# Fitting a minibinder to a bacterial plasmid transfer protein

The target is a plasmid transfer protein from bacteria, possibly just one domain of it. The site consists of a helix near the start of its chain, part of another helix, and the adjoining loops.

Target sequence: MGFKKSEVSQLNSLASAIKLIEFDANKYTITHLYGRKVADSLEYPKGINTRKGVGKWLGEKSAMLLSNVVVNNAIHIFGYDPQNPTESTREMDFNALVDLLINTGYTPEYYPLKVNRIVEVLNGMSEADYKDYCLVCKKPFIHAPDRYDSCPTCSAKKCKVAIMRYSQSLVPFE

The binder is a helical miniprotein of 82 residues.

Starting sequence: NFEEKEEEAVEKIQEIVEKYIKNPDDEDETVEKIIAILEELFEANGDEESEEEIEEIIFKILVRVFGAMLKKLLAKKRKQQQ

In silico complex, binder last:
């Protein structure tokens, strides 16, 4: 029946949203992932503030490196399309991405890559100031404007610490 | 009466969801059980509401179920952070 498909979608959205709220997802994050109707129907933890967009915090090198771990895993494991960031973020299994990051040691409690920041990163790929293409491997990556010619993987060949952190991703890609 | 049947459905769905969150190992079966309860609730409906009205009633039921659980989770989280 038609309502059966709609009810399954509503059930899955509410269940997924509650799991993310347990990890301090705010209303703006839930609205982006599951829509206003779902987001308006739920309660949220108090005192969780995030700014819109990645511009405030992406300039920190550790945040930029970890953001690209998020982007790479979203693309290669979860079918995220950096050419359609908003739509593919909503369509992918976002909770599975979060579970993967937790299980590999990138817990939502790591500042700055808490759950709300993960959504900001994935949406940031829609903004020309932050999305770029590596001059070496030609793959898309995210950075603060005018900071990097190459993605963290290609740049990290000269930096031992960055290589160790990037190689701890569950899926090394080529 | 429909209100009594609705309250029974909410209670059944709450139990199913709580069991799944504690041990999440059969999502498709859990979804099917919840859908079956919802279909039974509207089974005696000889005069159909519009599909949109039925969806809205079901959404409110699911919000009651998940909202109650969310309140428990948030209250527990606040106590652990003291």
């Amino acid at each position: 029946m038609g309502f059966k498909k709609s009810e399954v979608s509503q059930l899955n959205s509410l269940a997924s949203a509650i799991k993310l709220i347990e990890f301090d997802a705010n209303k703006y994050t839930i609205t982006h992932l599951y829509g206003r109707k779902v987001a308006d129907s739920l309660e949220y933890p108090k005192g969780i503030n995030t700014r819109k967009g990645v511009g405030k915090w992406l300039g920190e090198k550790s945040a930029m490196l970890l953001s690209n771990v998020v982007v790479n895993n979203a693309i290669h494991i979860f079918g995220y399309d950096p050419q359609n960031p908003t739509e593919s973020t909503r369509e992918m299994d976002f909770n599975a991405l979060v579970d993967l990051l937790i299980n590999t040691g990138y817990t939502p409690e790591y500042y700055p890559l808490k759950v709300n920041r993960i959504v900001e990163v994935l949406n940031g790929m829609s903004e020309a100031d932050y999305k770029d293409y590596c001059l070496v491997c030609k793959k898309p990556f995210i950075h603060a404007p005018d900071r990097y010619d190459s993605c963290p993987t290609c740049s990290a060949k000269k930096c031992k610490v960055a290589i160790m952190r990037y190689s701890q991703s569950l899926v090394p890609f080529e | 009466n429909f209100e009594e049947k609705e309250e029974e459905a909410v209670e059944k769905i709450q139990e199913i969801v709580e069991k799944y969150i504690k041990n999440p190992d059969d999502e498709d079966e859990t979804v099917e059980k919840i859908i079956a309860i919802l279909e039974e609730l509207f089974e005696a409906n000889g005069d159909e509401e519009s599909e949109e009205e039925i969806e809205e009633i079901i959404f409110k039921i699911l919000v009651r179920v998940f909202g109650a659980m969310l309140k428990k989770l948030l209250a527990k989280k606040r106590k652990q952070q003291q």

Every structure and binding outcome here comes from computational prediction, with nothing measured. Each variant adds a mutation to the best design so far, called the reference.

## Helix 3's far end and the loop after helix 1

Binder L70, on helix 3, rests against target I18, I21, L42 and E43. Does L70S improve predicted binding, or is it a liability?

Result: It improves predicted binding, and L70S joins the reference. Serine gives up target I21, keeps the other neighbours and hydrogen-bonds to the E43 backbone. A small polar group probably suits this spot because it can approach the target's main chain.

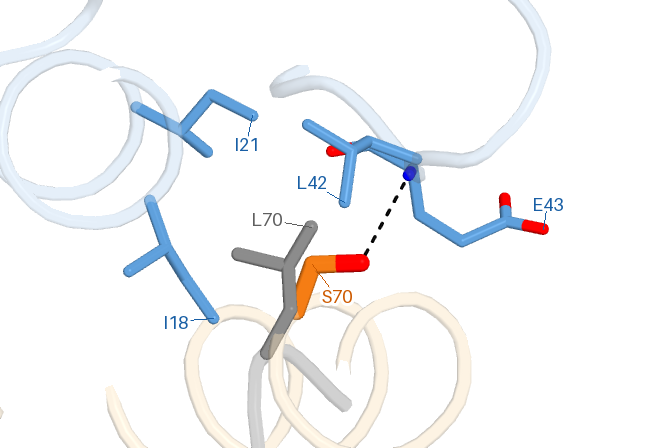
L70S beside target I18, I21, L42 and E43, with the old side chain gray, the new one orange and target residues blue. In every panel, a dashed line is a polar contact in that particular model; the text follows the consensus of the predictions, so the two can differ.

Binder D26 sits in a loop, making no lasting target contact. Is it fair to say that D26P outperforms the reference?

Result: No, it is predicted to underperform badly. Proline also stays clear of the target, but binder Y20 and E27 lose their hydrogen bonds to target A15 and S16. Its rigid ring may distort the loop that positions them.

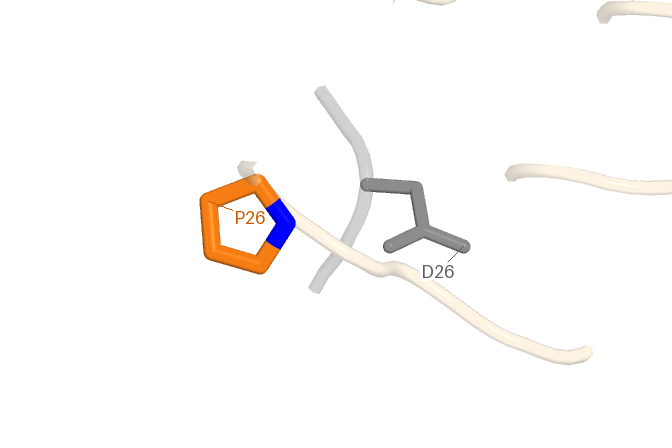
D26P, with the old binder laid onto the new pose and no target residue close enough to draw.

Binder K77, on helix 3, forms a salt bridge with target D24 and a hydrogen bond to the E22 backbone. If we introduce K77M, should we expect improvement?

Result: No, expect a steep decline. Methionine lies against target I21 and E22, but both polar links disappear. Nonpolar contact apparently cannot replace lysine's charged tip beside this acidic patch.

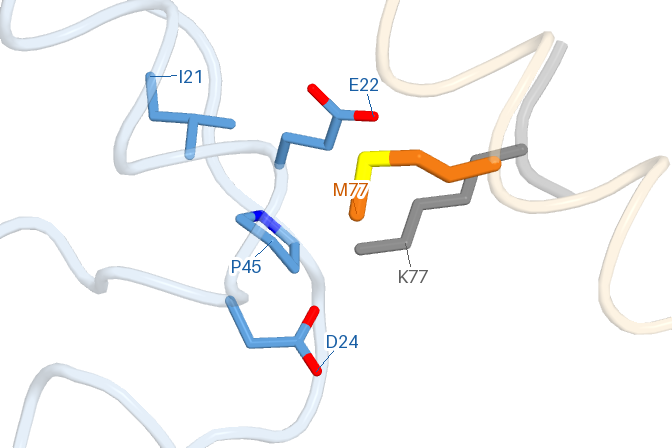
K77M with target I21, E22, D24 and P45.

## Along the target's first helix

Binder Y20, on helix 1, touches target A15 and K19 and hydrogen-bonds to the A15 backbone. Does Y20L help or hurt?

Result: It hurts predicted binding. Leucine only grazes target A15, and binder P24 loses touch with target K19. Tyrosine's reach and hydroxyl may both matter here.

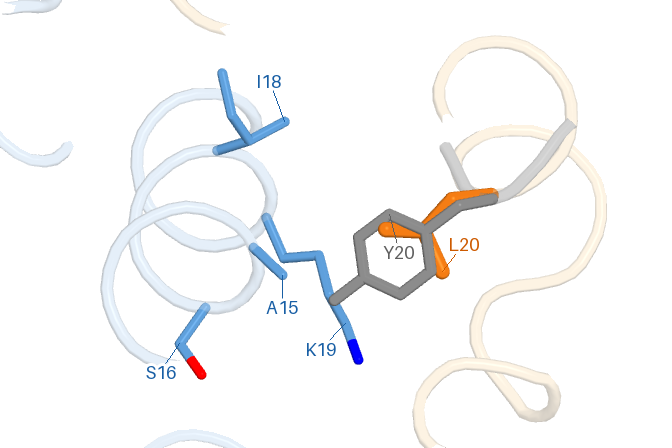
Y20L with target A15, S16, I18 and K19.

Binder V31, on helix 2, meets target L11 and N12. Does V31T outperform the reference?

Result: No, it is predicted to fall far short. Threonine keeps target L11 but loses N12, while binder Y20 and P24 lose contacts too. The two side chains have similar shapes, so the likely problem is a hydroxyl placed against hydrophobic surface.

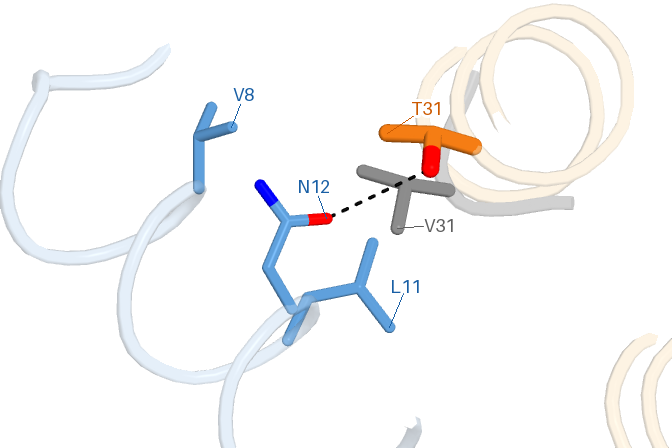
V31T with target V8, L11 and N12.

Binder L62, on helix 3, nestles against target L11 and L14. Should we expect a gain from L62Y?

Result: No, expect a large decline. Tyrosine keeps both leucines, reaches target V8 and Q10, and hydrogen-bonds to the V8 backbone. Elsewhere, the binder gains contacts at target F3 and N12 but loses others at A15 and K19. The larger ring may shift the whole binder, outweighing its local gains.

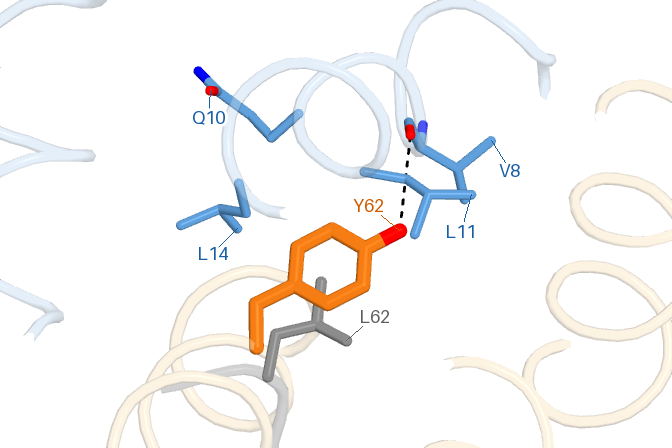
L62Y with target V8, Q10, L11 and L14.

## Where helix 3 spans the site

Binder S70 touches target I18, L42 and E43 and hydrogen-bonds to the E43 backbone. Is S70Y an asset or a liability?

Result: It is a severe predicted liability. The binder cannot be placed reliably, so its contacts are unknown. Serine beating leucine, with tyrosine faring so poorly, suggests that space is tight here.

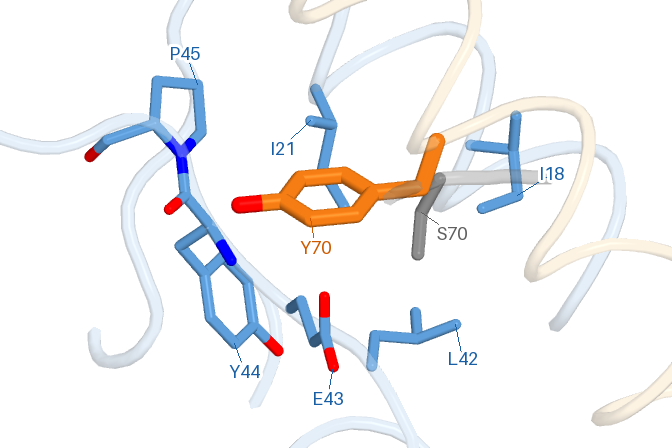
S70Y with target I18, I21, L42, E43, Y44 and P45.

Binder F59 leans on target Q10 and K37. Can we say that F59W outperforms the reference?

Result: Yes, it is predicted to bind better, and F59W is carried forward alongside L70S. Tryptophan keeps both neighbours and adds target L14 and V38. Its broader ring probably fills the space between the target's helices more fully.

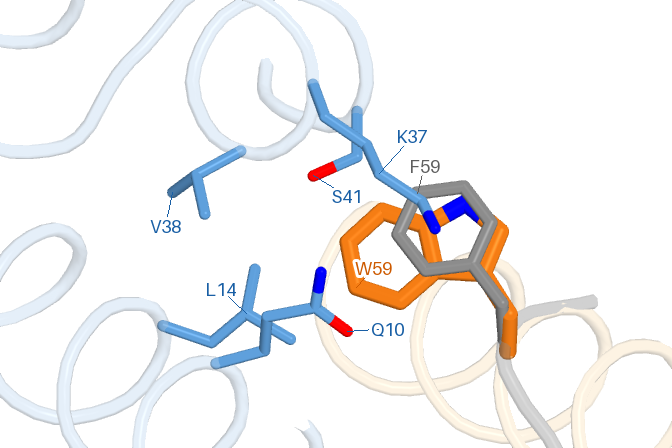
F59W with target Q10, L14, K37, V38 and S41.

Binder I58 contacts target F3. If we shorten it with I58V, should the binder improve?

Result: No, expect no meaningful change, so the reference keeps I58. Valine still reaches target F3, suggesting that isoleucine's extra carbon adds little.

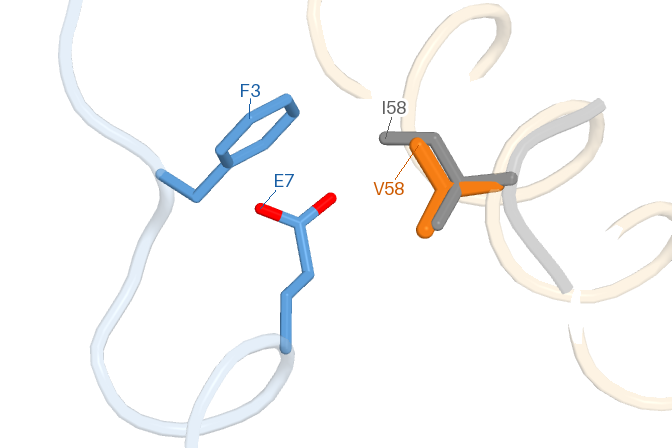
I58V with target F3 and E7.

Binder L73 lies against target I21 and E22. Does L73I improve predicted binding or weaken it?

Result: Neither; the prediction is neutral and L73 stays. Isoleucine keeps target E22 and trades I21 for I18, apparently an even exchange of hydrophobic partners.

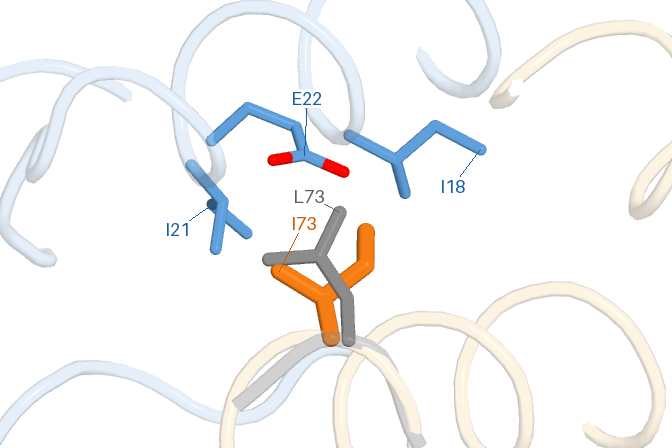
L73I with target I18, I21 and E22.

## The start of helix 1

Binder K5 has no persistent contact with the target. Does K5L beat the reference?

Result: No, predicted performance is on par, and K5 is retained. Leucine makes no lasting target contact either, which probably explains the tie, although binder F42 now touches target M1.

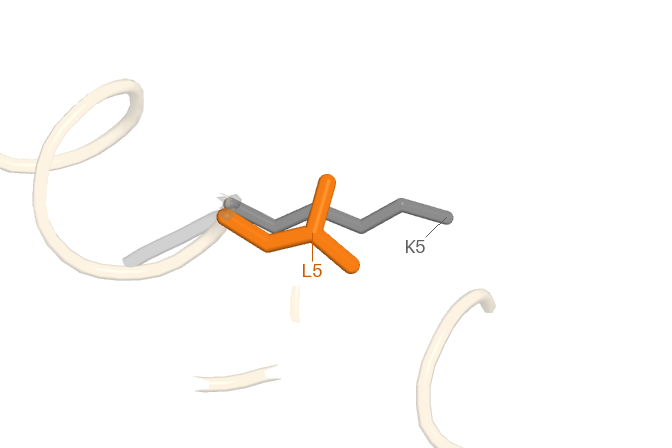
K5L, with no target residue close enough to draw.

## Around target A15

Binder F66, on helix 3, sits among target L11, L14, A15 and I18. Should we expect F66I to improve the binder?

Result: No, expect a sharp decline. No dependable bound arrangement emerges. Isoleucine is hydrophobic too, but its shorter, branched shape probably cannot cover this patch as a flat ring does.

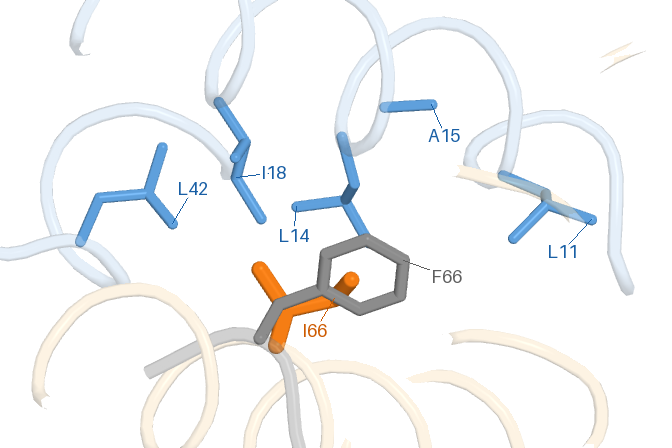
F66I with target L11, L14, A15, I18 and L42.

Binder E27, on helix 2, touches target A15 and hydrogen-bonds to S16. Is E27I a help or a hindrance?

Result: Neither; predicted binding is similar and E27 stays. Isoleucine rests on target S16, without the hydrogen bond or the A15 contact. That bond may be worth little, as is common where water competes for the same groups.

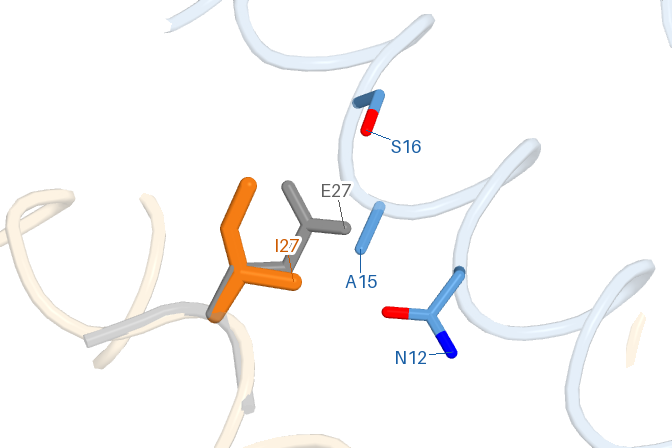
E27I with target N12, A15 and S16.

Binder F66 covers the nonpolar target residues L11, L14, A15 and I18. Does the polar replacement F66Q outperform the reference?

Result: No, it is predicted to do much worse, and the binder's placement is too uncertain to assign contacts. An amide probably suits this greasy patch poorly. Together with F66I, this points to a need for the ring's size and shape.

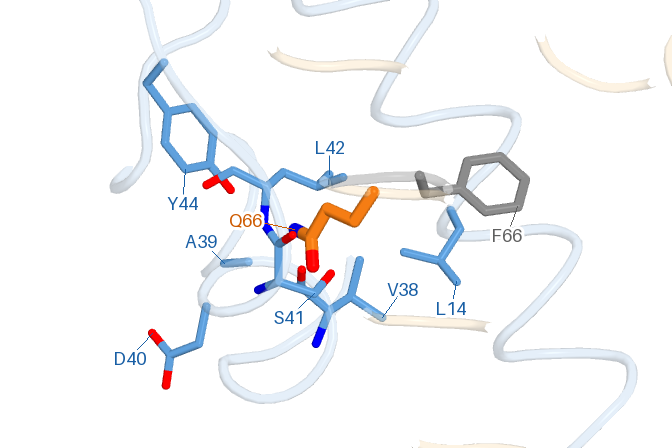
The F66Q variant laid onto the earlier design's pose, with target residues including L14, V38, S41, L42 and Y44.

## The target's flanking loops

Binder I35, on helix 2, contacts target F3, V8 and L11. If we introduce I35A, should we expect a gain?

Result: No, expect little change, and I35 stays. Alanine merely brushes target M1 and G2, while binder Y20 and I21 find new partners. That rearrangement may compensate, but the contacts do not clearly explain the tolerance.

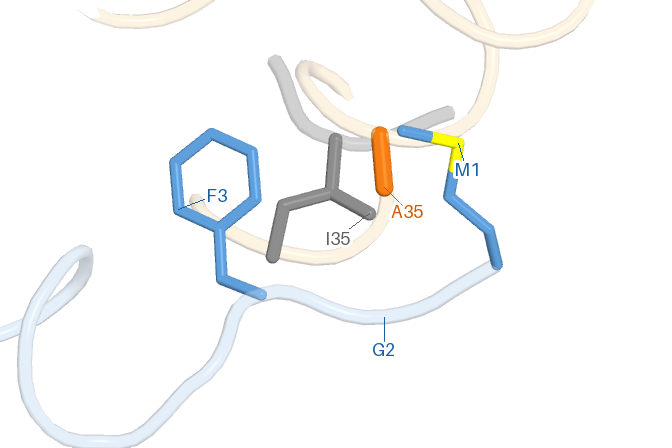
I35A with target M1, G2 and F3, the old binder laid onto the new pose.

Binder L74, on helix 3, meets target I21, E43, Y44 and P45. Does L74V improve predicted binding, or is it a liability?

Result: Neither; it is predicted to be neutral, so L74 remains. Valine loses target I21 but still reaches the loop from E43 to P45, which seems sufficient.

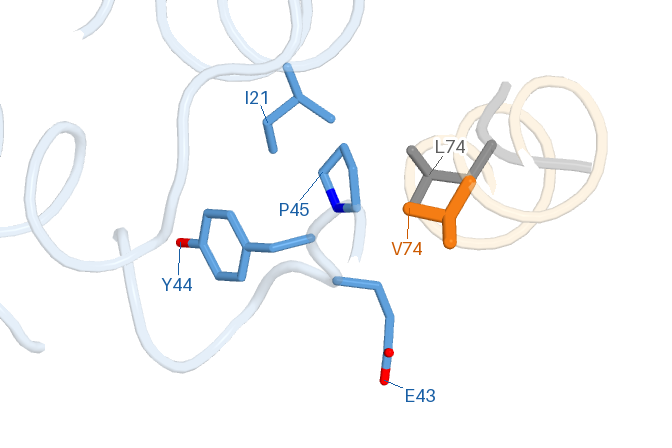
L74V with target I21, E43, Y44 and P45.

## The whole interface

The best design carries L70S and F59W. It is predicted to bind far better than the starting design, with a confidently modelled interface.

Final sequence: NFEEKEEEAVEKIQEIVEKYIKNPDDEDETVEKIIAILEELFEANGDEESEEEIEEIIWKILVRVFGAMSKKLLAKKRKQQQ

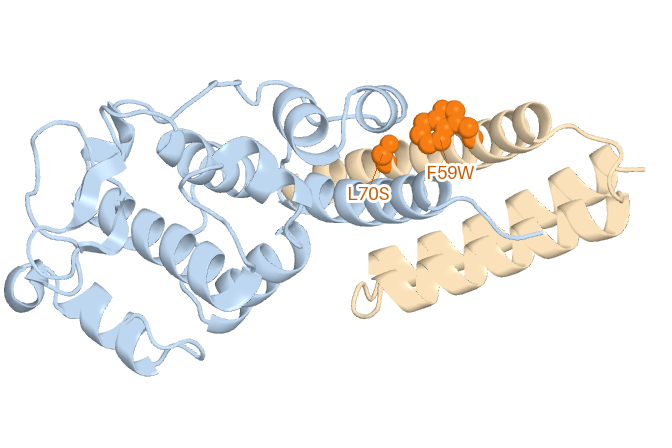
The final complex, with the target pale blue, the binder pale orange and the side chains changed by L70S and F59W as orange spheres.

The predictions favor a well-fitted hydrophobic centre around target L11 and L14. On the binder, that means phenylalanine at 66, leucine at 62, valine at 31 and a broad tryptophan at 59. Around it, they favor specific polar links: binder Y20 to the target A15 backbone, a small S70 to the target E43 backbone, and a positive K77 to target D24.

Binder positions 5, 27, 35, 58, 73 and 74 each tolerate the one substitution tried, without gain. The predictions argue against bulky tyrosine at 62 or 70, a polar side chain at 31, proline at 26, losing the aromatic residue at 20 or 66, and removing the charge at 77.